User: An arginine on a strand of my target, a TonB C-terminal domain-containing protein from an Acidobacteriota bacterium, meets both a helix and a strand of a 73-residue minibinder. How is the interface built around it?

Target: MGDSLFRFAELGEEPLPGELTAPVAVEKVDPAYPPDLIRNGVEGVVMLYAVIHSDGTVGDVRILRGIQDRLDQNARRALEQWRFHPARKNGAPVDLEAVVRIPFKARRLPF

Starting binder: SEEEAEEMAESFEVLLEFLRERPGRSFVFEARYVGPDGRAYRDFELIGRVRSEADLEALRREAERFVEELRRQ

Modelled complex:
Amino acid sequence: MGDSLFRFAELGEEPLPGELTAPVAVEKVDPAYPPDLIRNGVEGVVMLYAVIHSDGTVGDVRILRGIQDRLDQNARRALEQWRFHPARKNGAPVDLEAVVRIPFKARRLPF
Amino acid sequence: SEEEAEEMAESFEVLLEFLRERPGRSFVFEARYVGPDGRAYRDFELIGRVRSEADLEALRREAERFVEELRRQ
């Protein structure tokens, strides 16, 4: 399910309208991490803007903050393949803007 | 860890900067880690709407809480 420390439905002192529901990921494709970049310790975080469309597809992907071209494009290519049950407003599917964070780590992070 | 916390804090600053220029829009913030074995092991998502500076401040406070939690790990 992922980290649940945040729930944004109720940002500030006004909750989201009760009729808007969050999109739910159906499939998240992992970006390719080229072995030569792993060996050289090239890592960081790619931040992307996208639109999660009413049909569940992802479009309008743009890099907000990148690492380097190869990783940035791999992140974009992967995100373009993600699929969602879309956001809904009053039961009808709608487009929703998204900011997506994809970290690339050359070593496993301890937990 | 301190490293994870600083990295996440930078990501939240990018998010906040982006949202400041888009008042009244609903958004979702989605995160996924990909390690050298190609597997994701940490996901989280945020959904919200920024209509005002008060909403941005609320988001900043939540981001700071999350970053502090990461720092203690």

Model: The structures and binding effects here are all computed, so experiments might disagree. That arginine is target R101. The binder's first strand pairs with the target's backbone from E97 to K105, while its first helix covers target M47, V99 and R101. Its second strand and second helix lie against the target's N-terminal stretch. This design is the incumbent, the one each mutant is made from and compared with until something betters it.

User: Choose one label for F to A at binder position 18: beneficial, detrimental or neutral.

Model: Neutral, by prediction, so the incumbent stays. In the first helix, the phenylalanine rests against target Y49, L64 and V99, whereas alanine only grazes L64 and V99. Binder R22 picks up contact with target Y49, which may offset the missing ring.

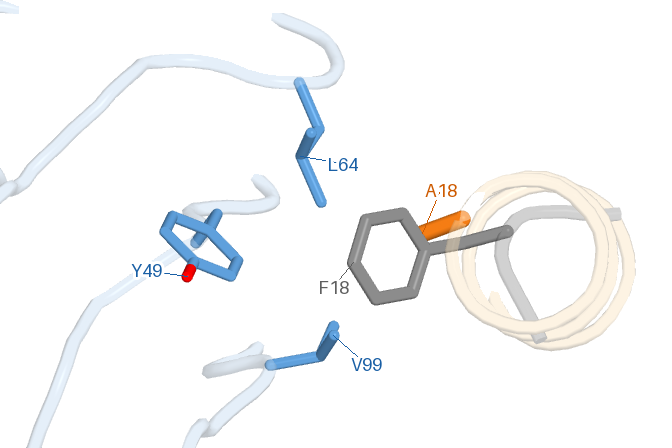
F to A at position 18, with the old side chain gray, the new one orange, and target Y49, L64 and V99 blue. Each close-up shows one of several predicted models, with close polar atoms joined by dashes; a bond that most other predictions lack is treated as absent in the text.

User: How would binding shift if the binder took on R to K at position 32?

Model: It is predicted not to shift. Lysine at this first-strand position keeps the salt bridge to target D30, the contact with W82 and the backbone pairing with R101. With the positive charge conserved, it seems to do much the same job.

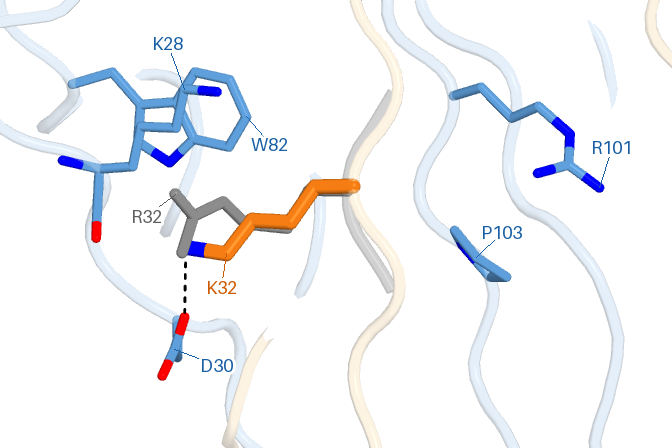
R to K at position 32, among target K28, D30, W82 and R101.

User: Give a verdict on S to K at position 11, V to W at 34 and P to G at 36: tighter, looser or the same?

Model: Far looser, as modelled. In the incumbent, binder S11 hydrogen-bonds to target R101, binder V34 sits against target P31, and the binder's loop residue P36 touches target I38, A106 and R107. The mutant cannot be placed reliably. Crowding by the larger side chains or a floppier loop could be responsible, but no replacement is isolated.

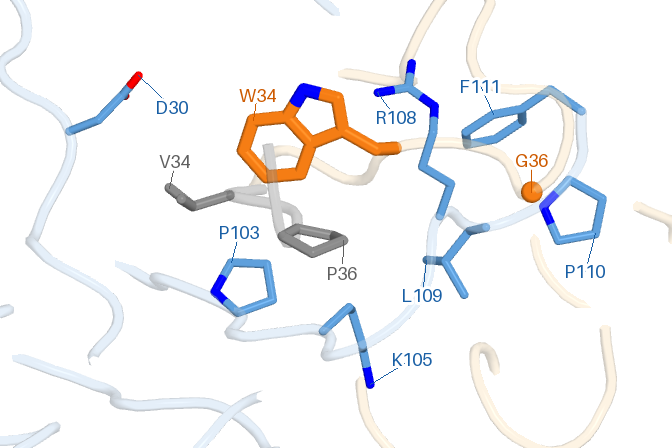
V to W at position 34 and P to G at 36, overlaid on the incumbent's pose near target P103, K105 and L109.

User: Is binding impaired by E to K at position 62?

Model: No, it is predicted to be preserved. The glutamate, in the second helix, leans on target F6. With lysine the binder shifts, and the side chain only brushes target A9, E10 and L11, so the original contact appears dispensable.

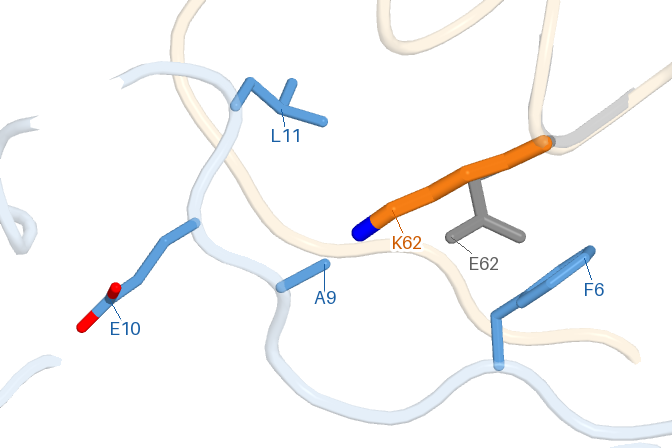
E to K at position 62, with target F6, A9, E10 and L11.

User: Which label fits E to Q at position 10, F to W at 12 and A to V at 58?

Model: Detrimental, in the prediction. Glutamine in the first helix trades a salt bridge with target R65 for a hydrogen bond, and binder E7 loses its bridge to target R101. Neither the tryptophan nor the valine holds a steady target contact. Weaker charge pairing is a plausible cause, though effects within the binder's own fold could also contribute.

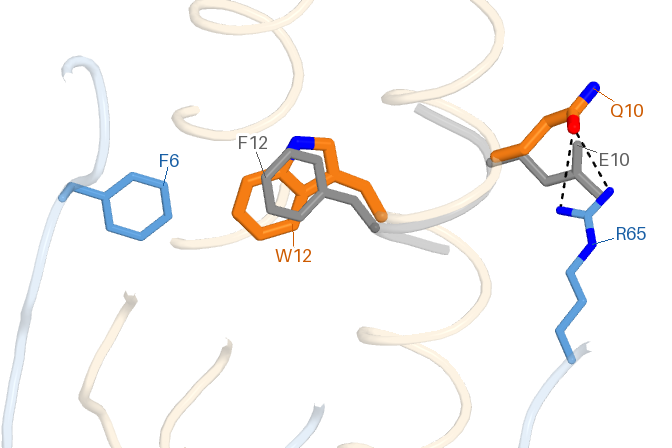
E to Q at position 10 and F to W at 12, with target F6 and R65.

User: How would binding respond to F to I at position 12, F to L at 44 and R to Q at 49?

Model: It is expected to hold level. Binder position 12 has no lasting target contact either way, position 44 gives up a faint touch on target D3, and loop position 49 still skims target L11 and L16. There seems to be little to lose.

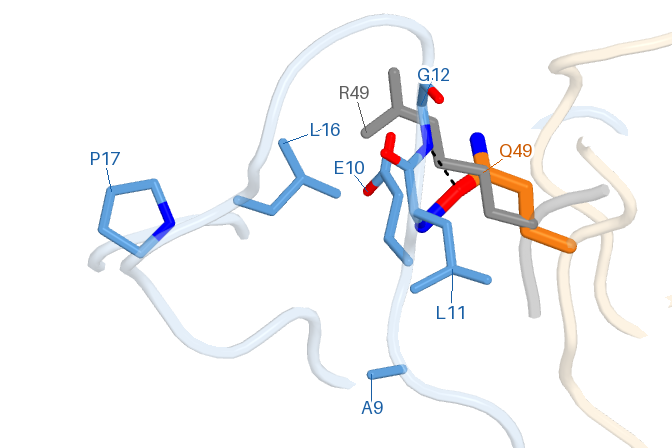
R to Q at position 49, near target L11 and L16.

User: Tighter, looser or the same with F to D at position 18?

Model: The same, as computed. Aspartate keeps contact with target L64 but not Y49 or V99, and binder R22 again meets target Y49. Together with the alanine mutant, this suggests that the incumbent does not depend on that ring.

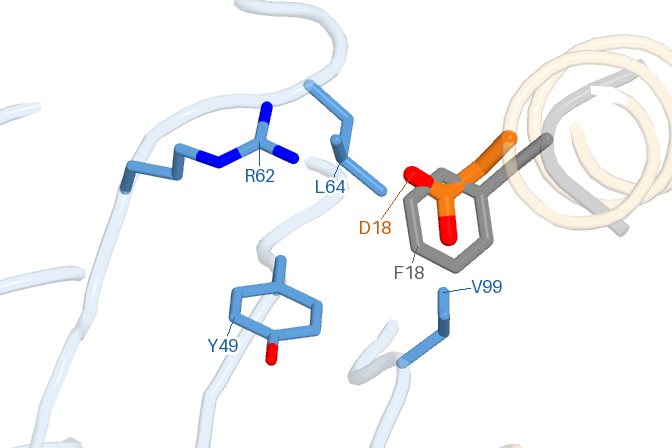
F to D at position 18, beside target Y49, R62, L64 and V99.

User: Does A to P at position 31 impair binding?

Model: No, modelled binding is preserved. Alanine in the first strand lies against target R101, which proline touches only lightly. Proline lacks a backbone NH and often disrupts strands, but here the neighbouring binder residues make the hydrogen bonds to the target, which may explain the tolerance.

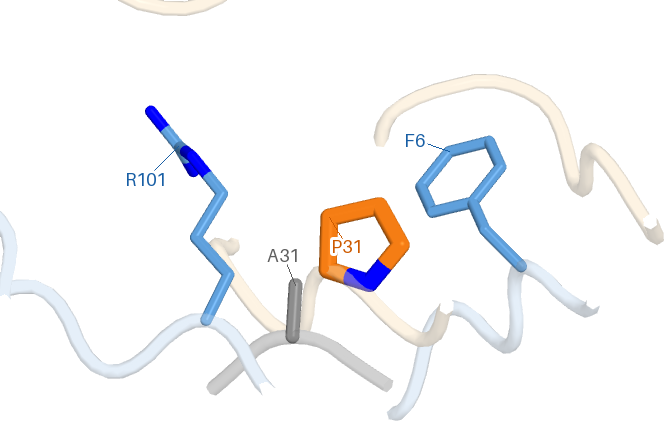
A to P at position 31, with target F6 and R101.

User: Beneficial, detrimental or neutral: F to M at position 44?

Model: Neutral is the prediction. This second-strand residue goes from grazing target D3 to grazing target S4 and F6. Neither hydrophobic side chain engages the target closely, which is probably why the exchange matters little.

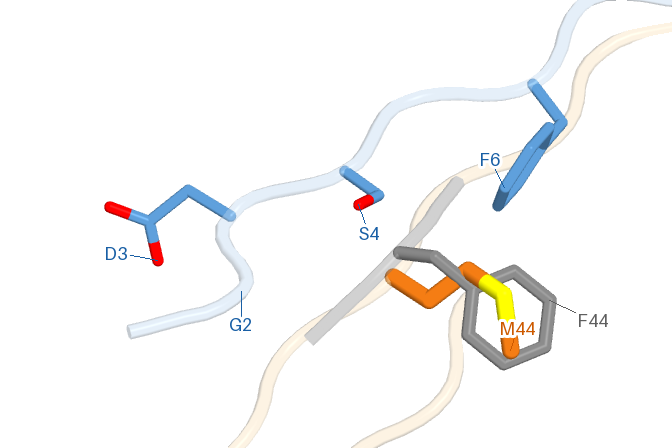
F to M at position 44, near target D3, S4 and F6.

User: How would binding move with F to Y at position 66?

Model: It would probably not move, going by the prediction. The ring, in the second helix, exchanges target D3 and L5 for F6. The binder's second strand loses salt bridges to target D3 and K28 with no evident cost.

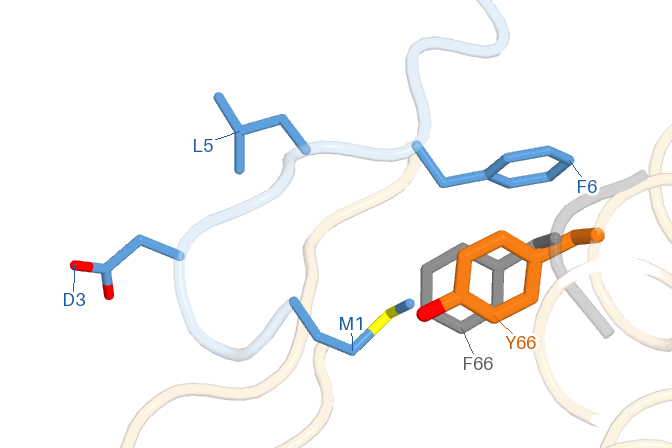
F to Y at position 66, with target D3, L5 and F6.

User: What is the verdict on M to F at position 8, F to I at 18 and V to I at 34?

Model: Much looser, by prediction, with no dependable bound arrangement. In the incumbent, binder M8 lies against target R101, and binder V34 pairs with the backbone of target P103 and K105. Since position 18 tolerates alanine and aspartate, added bulk at 8 or 34 is the likelier cause, but the combination leaves that open.

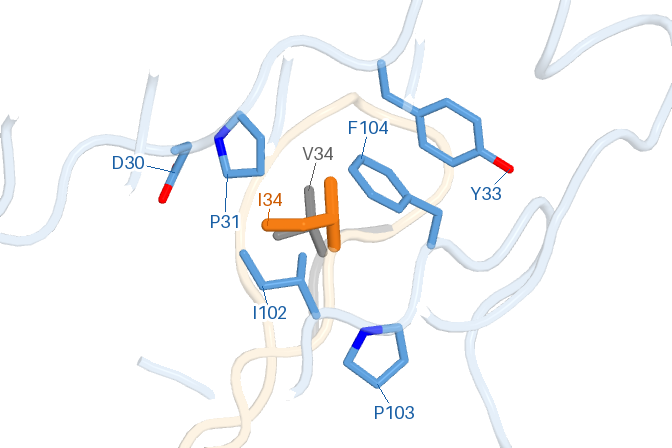
V to I at position 34, among target P31, P103 and F104.

User: Is binding impaired by E to L at position 4?

Model: No, it is expected to be preserved, and the starting design remains the incumbent. Early in the first helix, glutamate skims target L109 and F111, while leucine skims target K105. The position looks too peripheral to matter much.

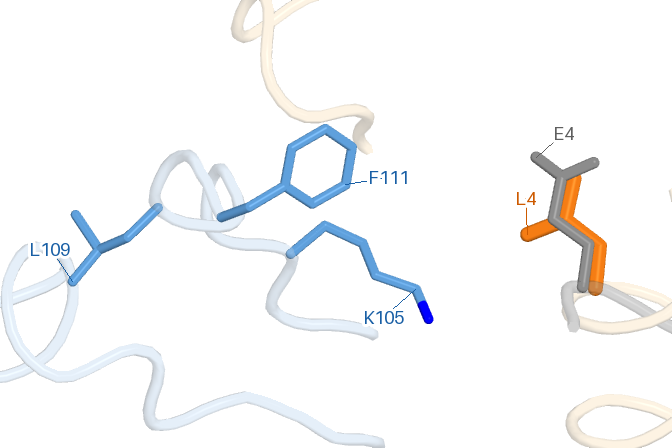
E to L at position 4, with target K105, L109 and F111.

User: Choose a label for R to E at position 32.

Model: Beneficial, as predicted, and this mutant becomes the incumbent. Arginine bridges to target D30 but also puts a positive charge beside target K28. Glutamate bridges to K28 instead, keeps the backbone pairing with target R101, and adds a further hydrogen bond there and contact with target P103. Since lysine is neutral here, the charge reversal plausibly helps, even though binder Y33 loses its hold on the target.

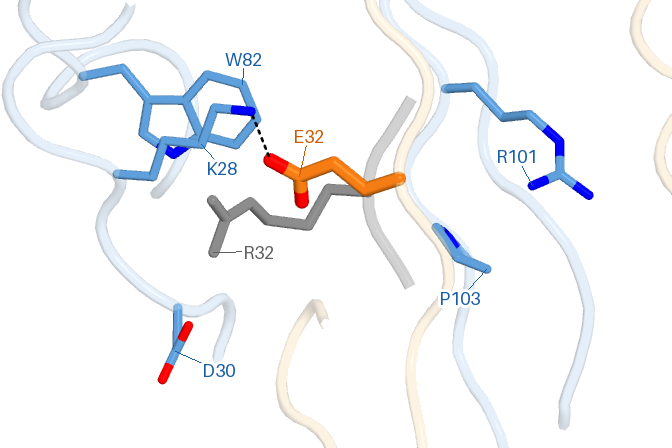
R to E at position 32, among target K28, D30, R101 and P103.

User: How would binding shift with F to W at position 18, E to I at 45 and I to L at 47?

Model: It is predicted to strengthen, and all three replacements pass into the incumbent. Tryptophan keeps the phenylalanine's partners and also reaches target E97. On the second strand, isoleucine settles against target F8, whereas glutamate makes only glancing contacts. Leucine lies along target L20, T21 and A22, giving up a backbone bond to target A9. Broader nonpolar contact may outweigh the loss of binder E32's bridge to target K28, though no single replacement can take the credit.

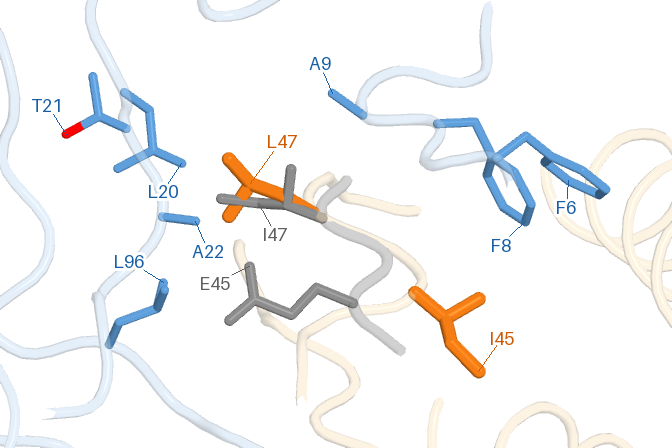
I to L at position 47 and E to I at 45, with target F8, L20, T21 and A22.

User: Tighter, looser or the same for R to P at position 49?

Model: Far looser, as modelled, so the incumbent stands. In the incumbent, this loop arginine forms a salt bridge with target E14. Proline holds no target contact, the binder shifts, and its F29 and A31 come away from target M47 and R101. Glutamine is tolerated here in an earlier combination, so proline's rigid backbone may matter more than the lost charge.

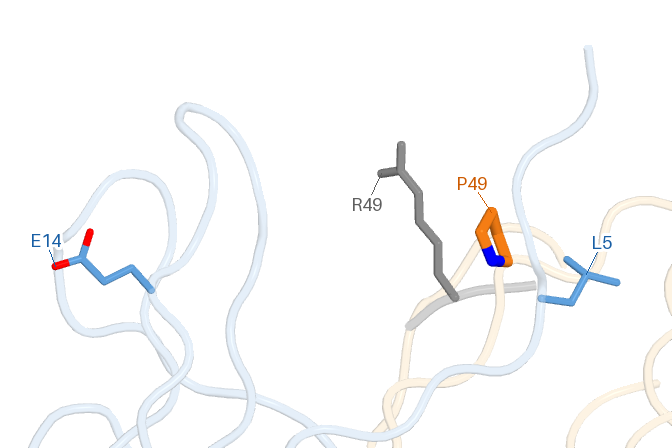
R to P at position 49, with target L5 and E14.

User: Is binding impaired by E to I at position 30?

Model: Not at all; predicted binding is enhanced, making this the new incumbent. Isoleucine keeps the first strand's backbone bonds to target V99 and R101, and swaps a salt bridge with target K28 for contact with target F84. Binder E32 regains its bridge to K28, and binder Y41 engages target P103. The position apparently suits a hydrophobic, strand-favoring side chain while a neighbour pairs with the lysine.

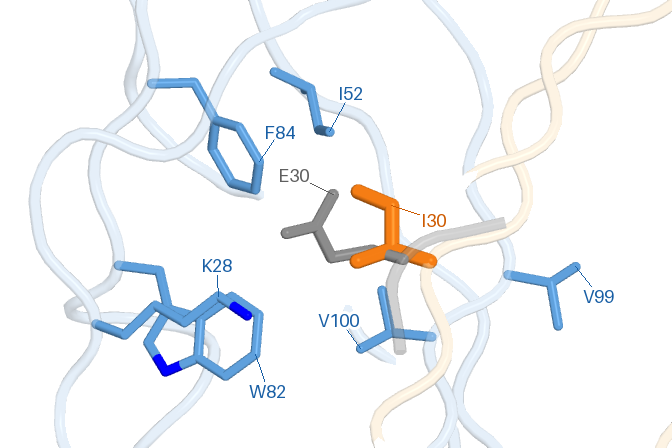
E to I at position 30, among target K28, W82, F84 and V100.

User: Which label goes with S to N at position 11, R to M at 22 and L to S at 59?

Model: Strongly detrimental, by prediction, and the mutant has no trustworthy placement. In the incumbent, binder S11 fits against target M47 and R101, binder R22 sits near the like-charged target R62, and binder L59 touches target L11. Asparagine may crowd the first site, or serine may remove useful hydrophobic contact from the second helix; the effects cannot be separated.

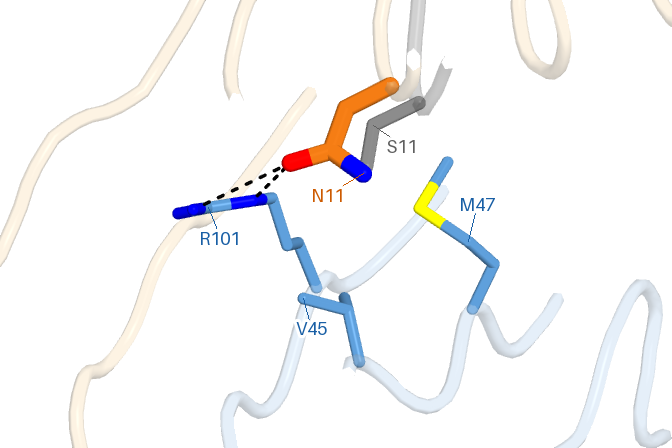
S to N at position 11, beside target V45, M47 and R101.

User: How would binding change with Y to H at position 33?

Model: It is predicted to weaken, so tyrosine stays. This first-strand tyrosine only grazes target R101, and histidine has no steady partner, so direct contacts explain little. Binder E32 loses contact with target P103 and binder Y41 loses its hydrogen bond there, suggesting that the tyrosine helps position its neighbours.

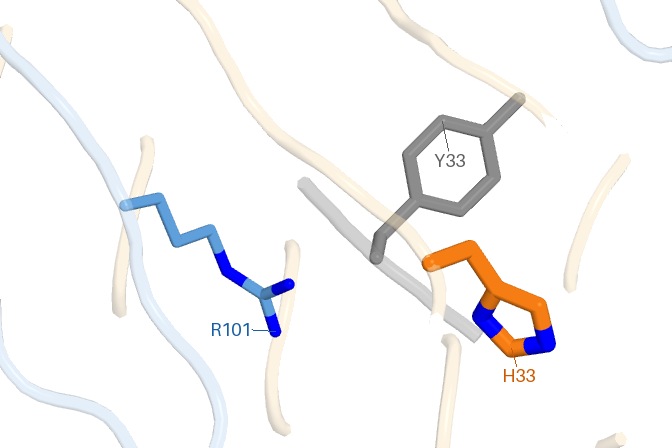
Y to H at position 33, with target R101.

User: Which design comes out best overall?

Model: The incumbent carrying F to W at position 18, E to I at 30, R to E at 32, E to I at 45 and I to L at 47. Its predicted binding is far better than the starting design's, and its interface is modelled with confidence.

Final binder: SEEEAEEMAESFEVLLEWLRERPGRSFVFIAEYVGPDGRAYRDFILLGRVRSEADLEALRREAERFVEELRRQ

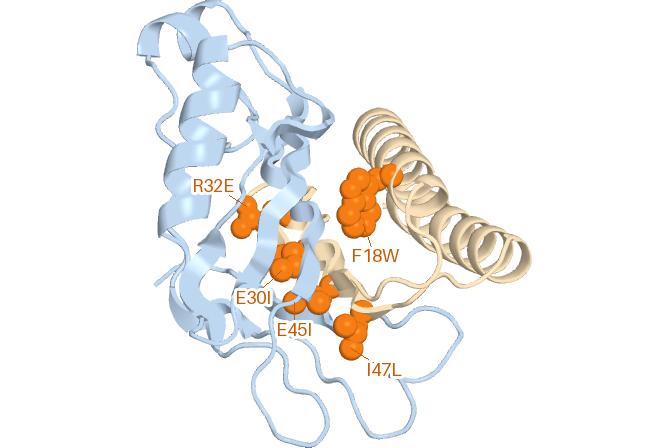
The whole final complex, with the target pale blue, the binder pale orange and side chains that differ from the start as orange spheres.

User: What does this target want from a binder?

Model: The predictions favor a strand, binder positions 28 to 32, paired with the backbone of target E97, V99 and R101. It does best with a branched hydrophobic residue at 30 facing target F84 and an acidic one at 32 near target K28.

On the binder's first helix, they favor a small serine at 11 against target M47 and R101, methionine at 8 beside that arginine, and an acid at 10 for target R65, although all three are tested only in combinations. Tryptophan at 18 and aliphatic residues at 45 and 47, which end up against target F6 and L20 to A22, are favored as a group. Binder positions 4, 44, 62 and 66 look permissive in the starting design.

The predictions argue against proline at binder position 49 and histidine at 33. Larger side chains at 11 or 34 also call for caution, since every mutant containing one fares far worse, though always alongside other replacements.